Target, a DUF3240 domain-containing protein: MQIVEVFLPLDTGSGIPIEPEIIEGIVGGLADRFGGATAFTRAPADGLWKQGATMQKDRILIIEVMVSELDQGWWKKYRTKLEREFEQDEVLIRVTSCRTI

Starting binder, a nanobody: QVQLQESGGGLVQAGGSLRLSCTTSGFFLNFNALSWFRQAPGEEREFVGAIDIPEGSTDYADSVKGRFTISRDNAKNTFYLQMNSLKTEDTAVYYCAASVNDDPVLGDEGSYNYWGQGTQVTVSS

The two are predicted to dock like this:
Amino acid sequence: MQIVEVFLPLDTGSGIPIEPEIIEGIVGGLADRFGGATAFTRAPADGLWKQGATMQKDRILIIEVMVSELDQGWWKKYRTKLEREFEQDEVLIRVTSCRTI
Amino acid sequence: QVQLQESGGGLVQAGGSLRLSCTTSGFFLNFNALSWFRQAPGEEREFVGAIDIPEGSTDYADSVKGRFTISRDNAKNTFYLQMNSLKTEDTAVYYCAASVNDDPVLGDEGSYNYWGQGTQVTVSS
């Protein structure tokens, strides 16, 4: 089993919020393809790249799916679609090996 | 469970313009291609144009190049066919289609998994 985590901004770099319908569509589509998906919000670590800044402007949505087998080709194409949709130079997708009881 | 619905068809005079809409219940990021096909009475359904979702490139049938344009509005889950300089031979039922195949052949009906019910476009002289 593998856990796939997709990291997406909730706002664009200009501060425009991402439409909720787009987020719902991503979660729903991944859930339909892989049998389930979980989404939650996480703030990035403070000060690591802003030198003394305490205010965080970008929140990160993390969408998590579990897959029995990783199709790297499919996920690379999906990352490209996310990069275009969210106008990001790079969307982070992290894969972690796991087992279930 | 994915449903496509065309709208915007109707009667238009030759030389005129019409914009078709296709609203999807599926999210565009779940598709790899979106397309328009058309079928005139007594004829086989033919390719009109498509957009590749991952890369955003478009392809059009030769008979419509320069006159028809595909665009989309991701927030509304809607894509469009703008038809300009319409001719009587453009008269047909127009269908939208969507593909979830990993490497769809844009002009091939067999690449598309979901189809709308069609909207009539009639071009009078």

The site lies mainly on two helical stretches of the target, E21 to R33 and W74 to E85, which mix nonpolar and charged side chains. All structures and outcomes here are computed predictions, and no binding has been measured.

Both chains are numbered sequentially, without an antibody numbering scheme. Mutations are always in the binder, whose binding loops are CDR1, CDR2 and CDR3. Each trial is compared with its parent, the best design so far.

## Trial 1

Q: What does F27Y, in CDR1, do to the starting design?

A: The prediction is essentially unchanged, so the start remains the parent. Tyrosine adds a hydroxyl to the aromatic ring, but neither version has a reliable placement on the target, leaving no contacts to compare.

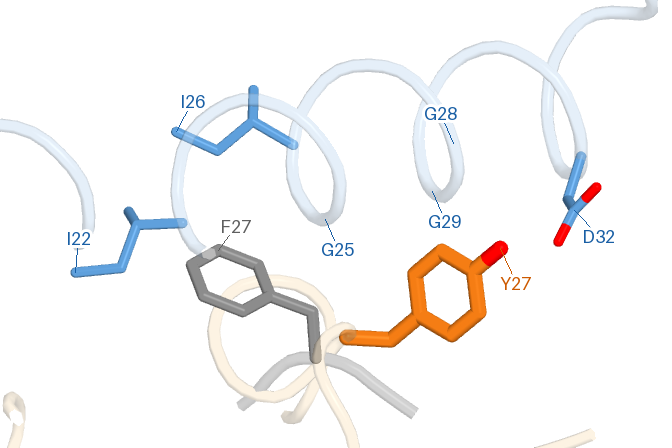
F27Y, with the old side chain in gray, the new in orange, and target residues including I22, G25 and I26 in blue. Only one of the repeated predictions is pictured each time, with dashes for its possible hydrogen bonds; the text counts only contacts that most of the models share.

## Trial 2

Q: How does N30M, also in CDR1, fare?

A: It is predicted to bind more tightly and becomes the parent. The binder now takes a defined position, with M30 resting against target G29, R33 and W74. Methionine is longer and less polar than asparagine, which probably suits a surface formed by a glycine, an arginine's hydrocarbon stem and a tryptophan ring.

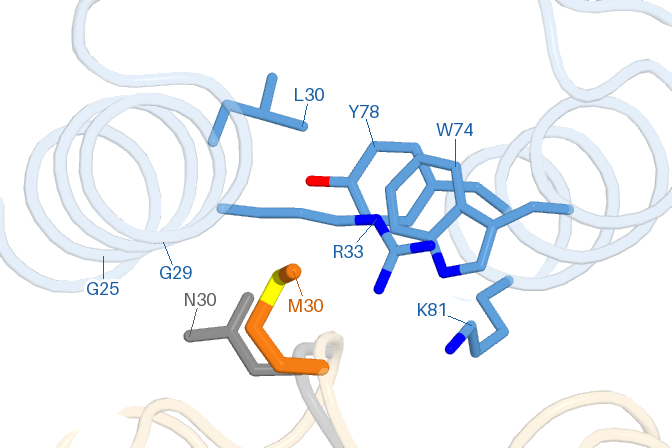
N30M among target G29, R33, W74 and Y78.

## Trial 3

Q: What happens with F27M/D102S, in CDR1 and CDR3?

A: The pair comes out far behind in the prediction and is dropped. In the parent, F27 lies against target I22, G25 and I26, and D102 has a backbone hydrogen bond with target K77. The variant cannot be placed reliably. Losing the flat ring or the negative charge near a lysine could each contribute.

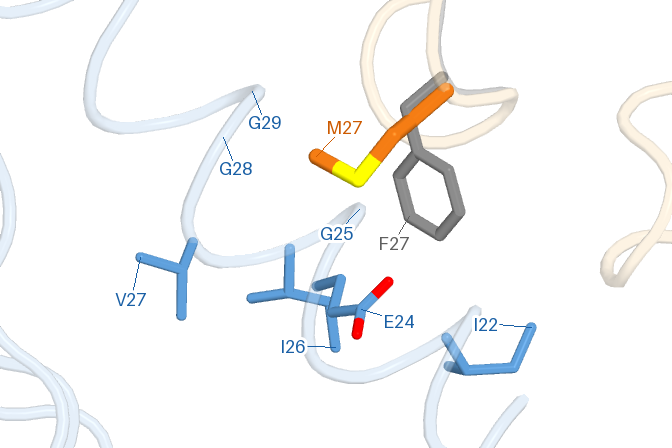
F27M laid onto the parent's pose, beside target I22, G25 and I26.

## Trial 4

Q: What is the effect of N32W in CDR1?

A: Predicted binding is weaker, and the parent stays. Binder N32 forms a hydrogen bond with target K81, whereas the tryptophan variant has no settled position. The large ring cannot accept that bond as the amide does, and it may also crowd the interface.

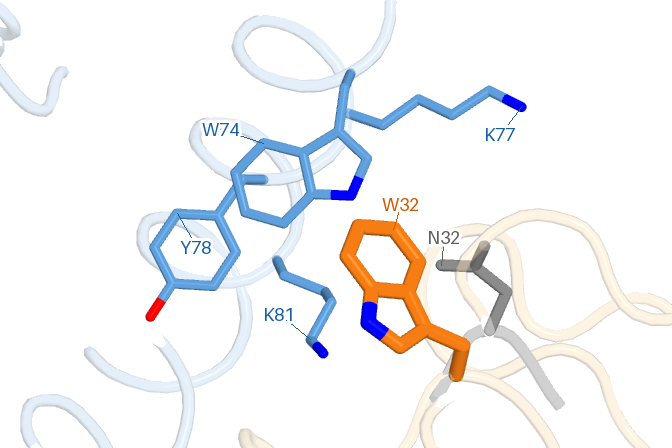
N32W near target W74, K77, Y78 and K81.

## Trial 5

Q: How does F27L/P54E, in CDR1 and CDR2, compare?

A: It comes out behind in the prediction and is not kept. The parent's F27 covers target I22, G25 and I26, while its P54 leans on target K77 and K81. Leucine gives up the aromatic face and glutamate removes proline's rigidity, but the variant's placement is uncertain and this trial cannot separate the two.

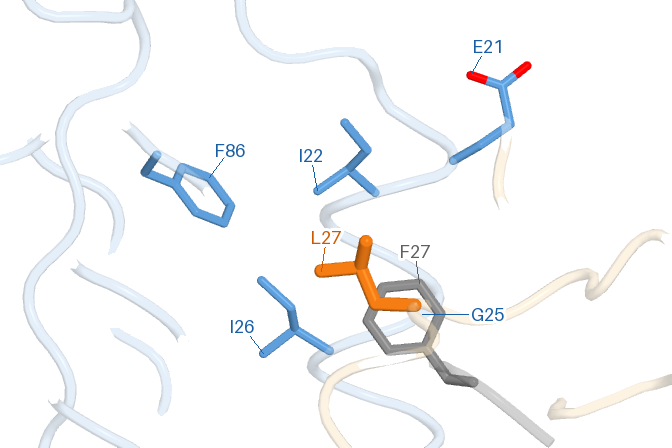
F27L beside target I22, G25 and I26.

## Trial 6

Q: What follows from G56Q/D102W, in CDR2 and CDR3?

A: The variant is predicted to bind far more weakly and is set aside. Before the change, binder G56 grazes target R84 and binder D102 shares a backbone hydrogen bond with target K77. Afterward, no dependable arrangement emerges. Both mutations add bulk and one removes a charge, so several causes are plausible.

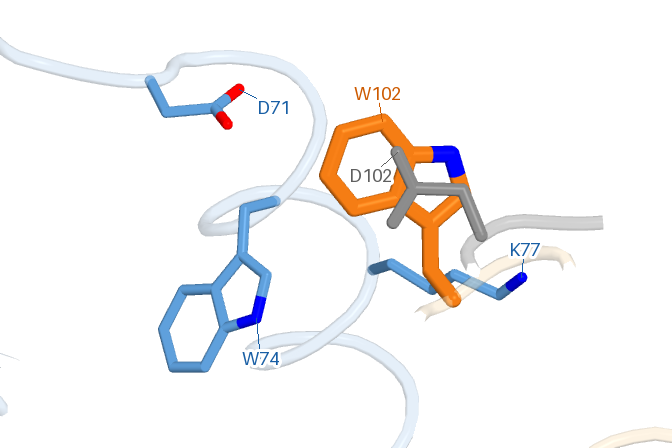
D102W with target D71, W74 and K77.

## Trial 7

Q: What about the neighboring CDR1 mutations L29F/M30L?

A: Together they come out behind in the prediction, so the parent stands. Its L29 touches target I26 and K81, with a backbone hydrogen bond to the latter, and its M30 meets target G29, R33 and W74. The variant has no clear placement. Both replacements are hydrophobic, suggesting that shape matters at one or both positions.

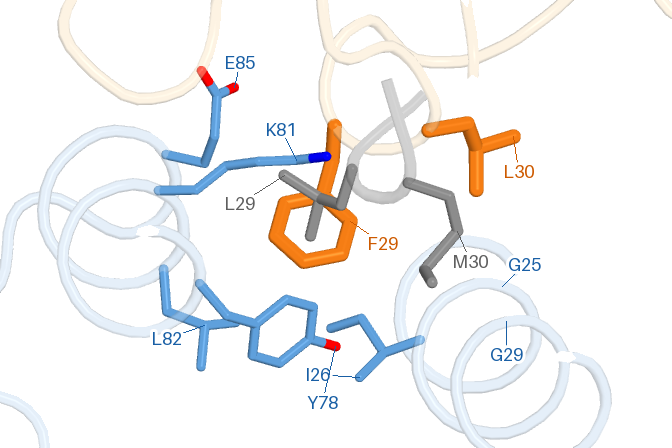
L29F/M30L among target I26, G29, Y78 and K81.

## Trial 8

Q: What comes of replacing glycines in CDR1 and CDR2 with G26Q/G56S?

A: This design comes out ahead in the prediction, and both mutations carry forward. Binder position 26 has no stable target contact before or after, and S56 only brushes target R84, as the glycine did. Nearby, binder P54 gains a backbone hydrogen bond with target R84, and binder E55 trades its backbone hydrogen bond with that arginine for a salt bridge. A subtle adjustment of CDR2 may explain the gain, though neither mutation can be credited alone.

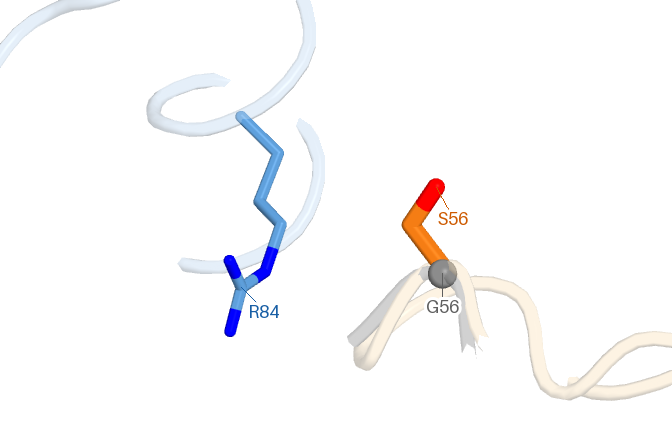
G56S next to target R84.

## Trial 9

Q: How does N32Q/D102E, in CDR1 and CDR3, turn out?

A: It is predicted to bind more weakly and is dropped. Binder N32's hydrogen bond to target K81 gives way to glancing contact with target K77 and K81. Binder E102 still touches target K77 but lacks the aspartate's salt bridge and backbone hydrogen bond, and binder P54 loses contact with that lysine. Each side chain keeps its chemistry and grows by one carbon, so these polar bonds seem sensitive to reach.

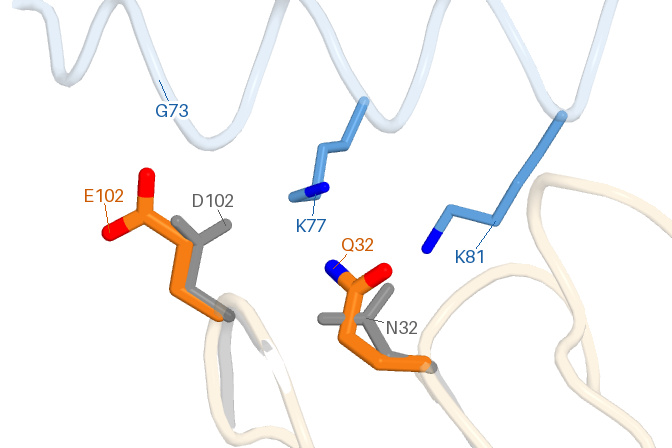
N32Q/D102E with target G73, K77 and K81.

## Trial 10

Q: What does L29F do on its own?

A: The prediction puts it behind the parent, so leucine stays. Binder F29 keeps leucine's contacts with target I26 and K81 and adds target Y78, L82, E85 and F86. However, binder F27 loses target G25 and I26, and binder M30 loses target G29. They pick up target E21 and G25, respectively, and binder D102 gains a salt bridge with target R33. The larger ring appears to displace its neighbors, at a cost the new contacts do not repay.

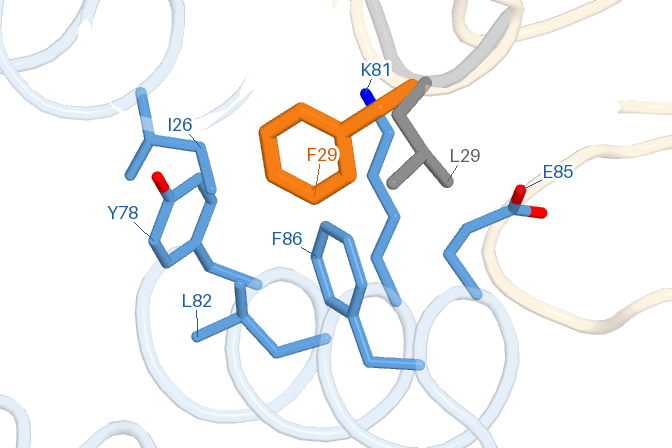
L29F, with the parent laid onto the new pose, among target I26, Y78, K81, L82, E85 and F86.

## Trial 11

Q: And L29Q, at the same position?

A: Binding is predicted to be far weaker, and the mutation is discarded. Leucine lies against target I26 and K81, while the glutamine variant finds no reliable position. A polar amide probably fits poorly between an isoleucine and the nonpolar stem of a lysine.

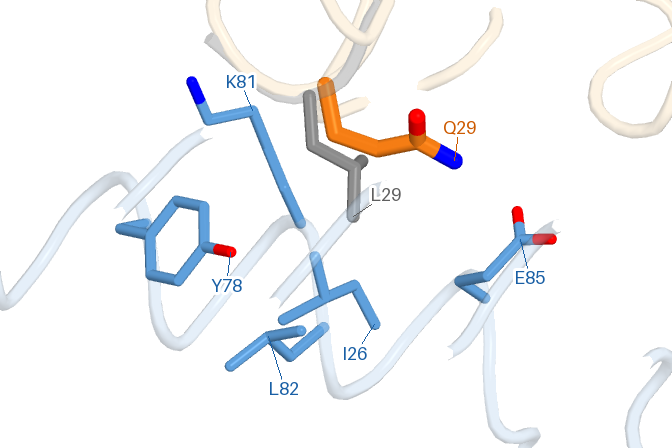
L29Q laid onto the parent's pose, near target I26, Y78 and K81.

## Trial 12

Q: What is the result of P54E/G110S, in CDR2 and CDR3?

A: The pair is predicted to bind more tightly and gives the new parent. Binder E54 retains proline's contacts with target K77, K81 and R84, reaches target T80, and forms a salt bridge with target K77, while binder D103 loses its own bridge to that lysine. Binder position 110 makes no lasting target contact in either form. An acid among these basic residues is the likelier explanation, although P54E is not tested alone.

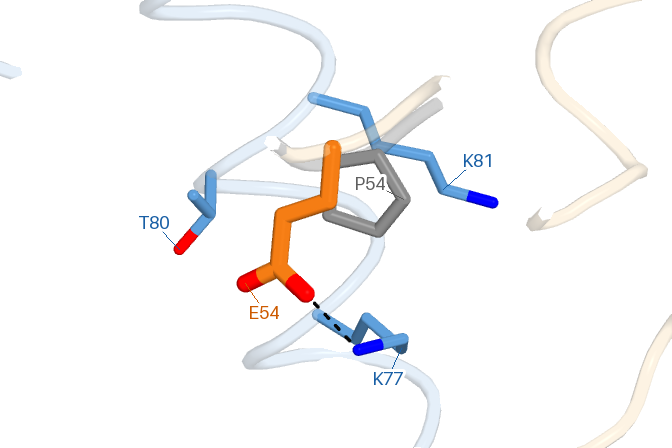
P54E with target K77, T80 and K81.

## Trial 13

Q: Where does F27V/D103N, in CDR1 and CDR3, land?

A: It lands behind in the prediction and is not kept. Of target I22, G25 and I26, the shorter valine reaches only the glycine. Binder position 103 skims target K77 either way. Binder L29 gains contact with target L82, but target E85 loses its contact with binder F28 and its salt bridge with binder R72. Reduced nonpolar coverage is a likely cause, though the lost charge may matter too.

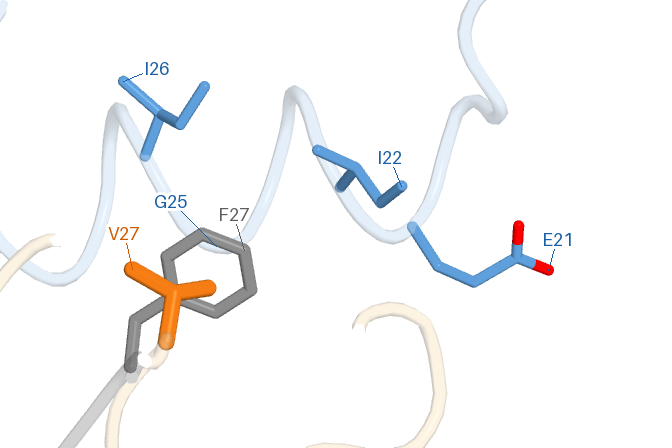
F27V beside target E21, I22, G25 and I26.

## Trial 14

Q: How does the design respond to F27Q/N32D in CDR1?

A: It is predicted to bind far more weakly, leaving the parent in place. There, F27 covers target I22, G25 and I26, and N32 touches target K77 and hydrogen bonds to target K81. The variant has no trustworthy placement. Glutamine probably suits the nonpolar patch poorly, and any attraction between aspartate and the lysines does not rescue the pair.

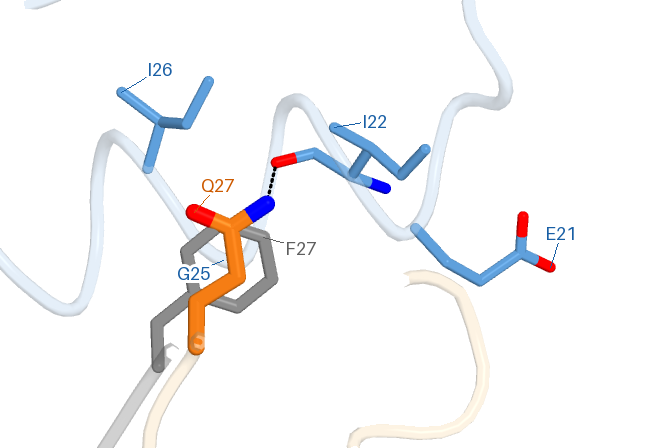
F27Q near target E21, I22, G25 and I26.

## Trial 15

Q: What does L29M/M30D do in CDR1?

A: It falls far behind in the prediction and is dropped. The parent's L29 contacts target I26, K81 and E85, and its M30 contacts target G29, R33 and W74. The variant's position is unresolved. Burying a short, charged aspartate where methionine sat is probably costly even beside an arginine, but L29M may share the responsibility.

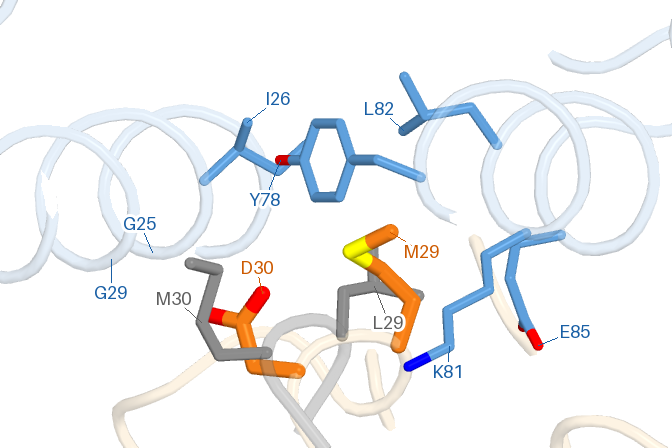
L29M/M30D among target I26, G29, K81 and E85.

## Trial 16

Q: How does I53Q/S56Y in CDR2 fare?

A: Far weaker binding is predicted, so neither mutation is kept. In the parent, I53 rests on target K81 and S56 lightly touches target R84. The variant cannot be positioned with confidence. Glutamine may spoil the nonpolar contact with the lysine's stem, or tyrosine may be too bulky for the loop.

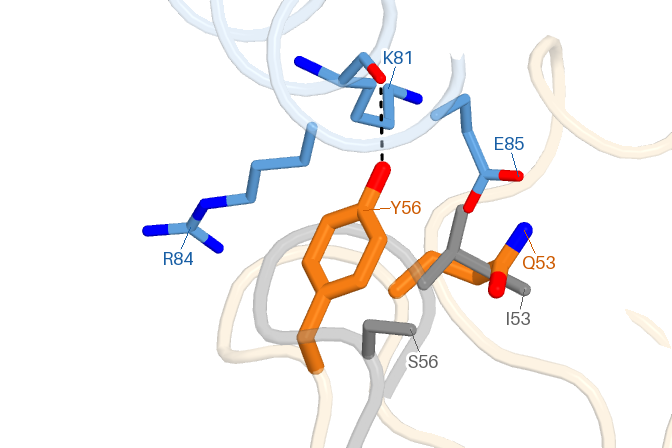
I53Q/S56Y with target K81, R84 and E85.

## Trial 17

Q: What happens with F28L in CDR1?

A: It comes out ahead in the prediction and becomes the parent. Binder F28 touches target E85, whereas L28 has no consistent target contact. Binder M30 now reaches target Y78, and A75 in the binder's framework meets target I22. Meanwhile, binder L29 loses target I26, and binder R72 loses its salt bridge with target E85. The smaller side chain may let the binder settle better, though this exchange of contacts does not clearly explain the gain.

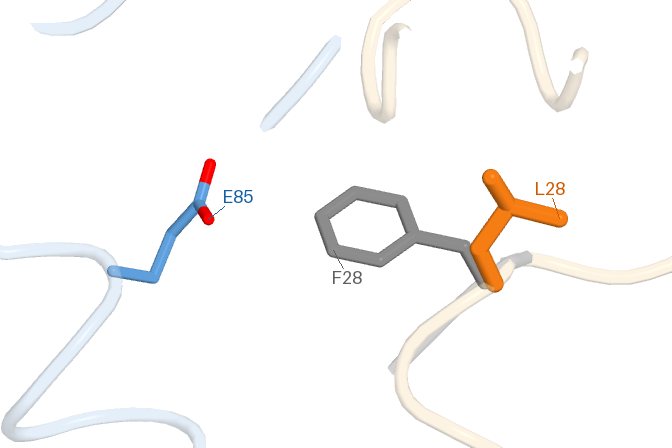
F28L next to target E85.

## Trial 18

Q: What is the effect of L29V in CDR1?

A: The variant is predicted to bind far more weakly, and leucine stays. Like leucine, valine touches target K81 and E85 and keeps the backbone hydrogen bond with that lysine, so the local contacts do not explain the drop. The binder as a whole sits differently, perhaps because valine is shorter and branches closer to the backbone.

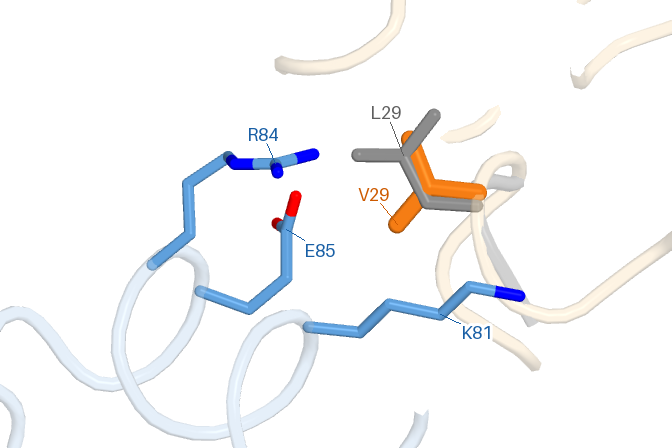
L29V, with the parent laid onto the new pose, beside target K81, R84 and E85.

## The best design

The design from trial 17 is the best overall and comes out far ahead of the start in the prediction, with a confidently modelled interface. It carries G26Q/F28L/N30M/P54E/G56S/G110S.

Its sequence: QVQLQESGGGLVQAGGSLRLSCTTSQFLLMFNALSWFRQAPGEEREFVGAIDIEESSTDYADSVKGRFTISRDNAKNTFYLQMNSLKTEDTAVYYCAASVNDDPVLGDESSYNYWGQGTQVTVSS

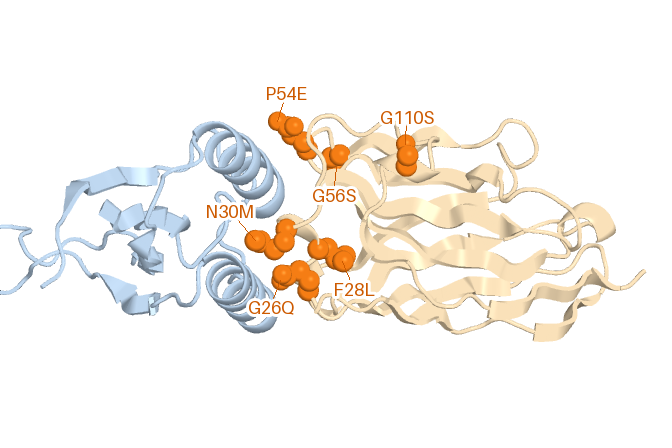
The whole final complex, with the target in pale blue, the binder in pale orange and side chains that differ from the start as orange spheres.

## What this target wants from a binder

The predictions favor a CDR1 with hydrophobic side chains of particular shapes: phenylalanine at 27 over target I22, G25 and I26, leucine at 29 against target K81 and E85, and methionine at 30 against target G29, R33, W74 and Y78. At binder position 28, they prefer leucine to phenylalanine.

Target K81 is a hub, making backbone hydrogen bonds with binder L29 and F31, a hydrogen bond with binder N32 and a packing contact with binder I53. Acidic side chains appear favored around target K77, which in the best design touches binder E54 and again forms a salt bridge with binder D103. Binder E54 also has a backbone hydrogen bond with target R84. From the binder's framework, N74 hydrogen bonds to target E85 and A75 touches target I22.

The predictions argue against phenylalanine, valine or glutamine at binder position 29 and tryptophan at 32. Less certainly, because the mutations come in pairs, they disfavor removing the binder's aromatic ring at 27, replacing its M30, N32, I53 or D102, or putting a large residue at 56. Overall, they favor side chains that fit without disturbing their neighbors over those that simply touch more of the target.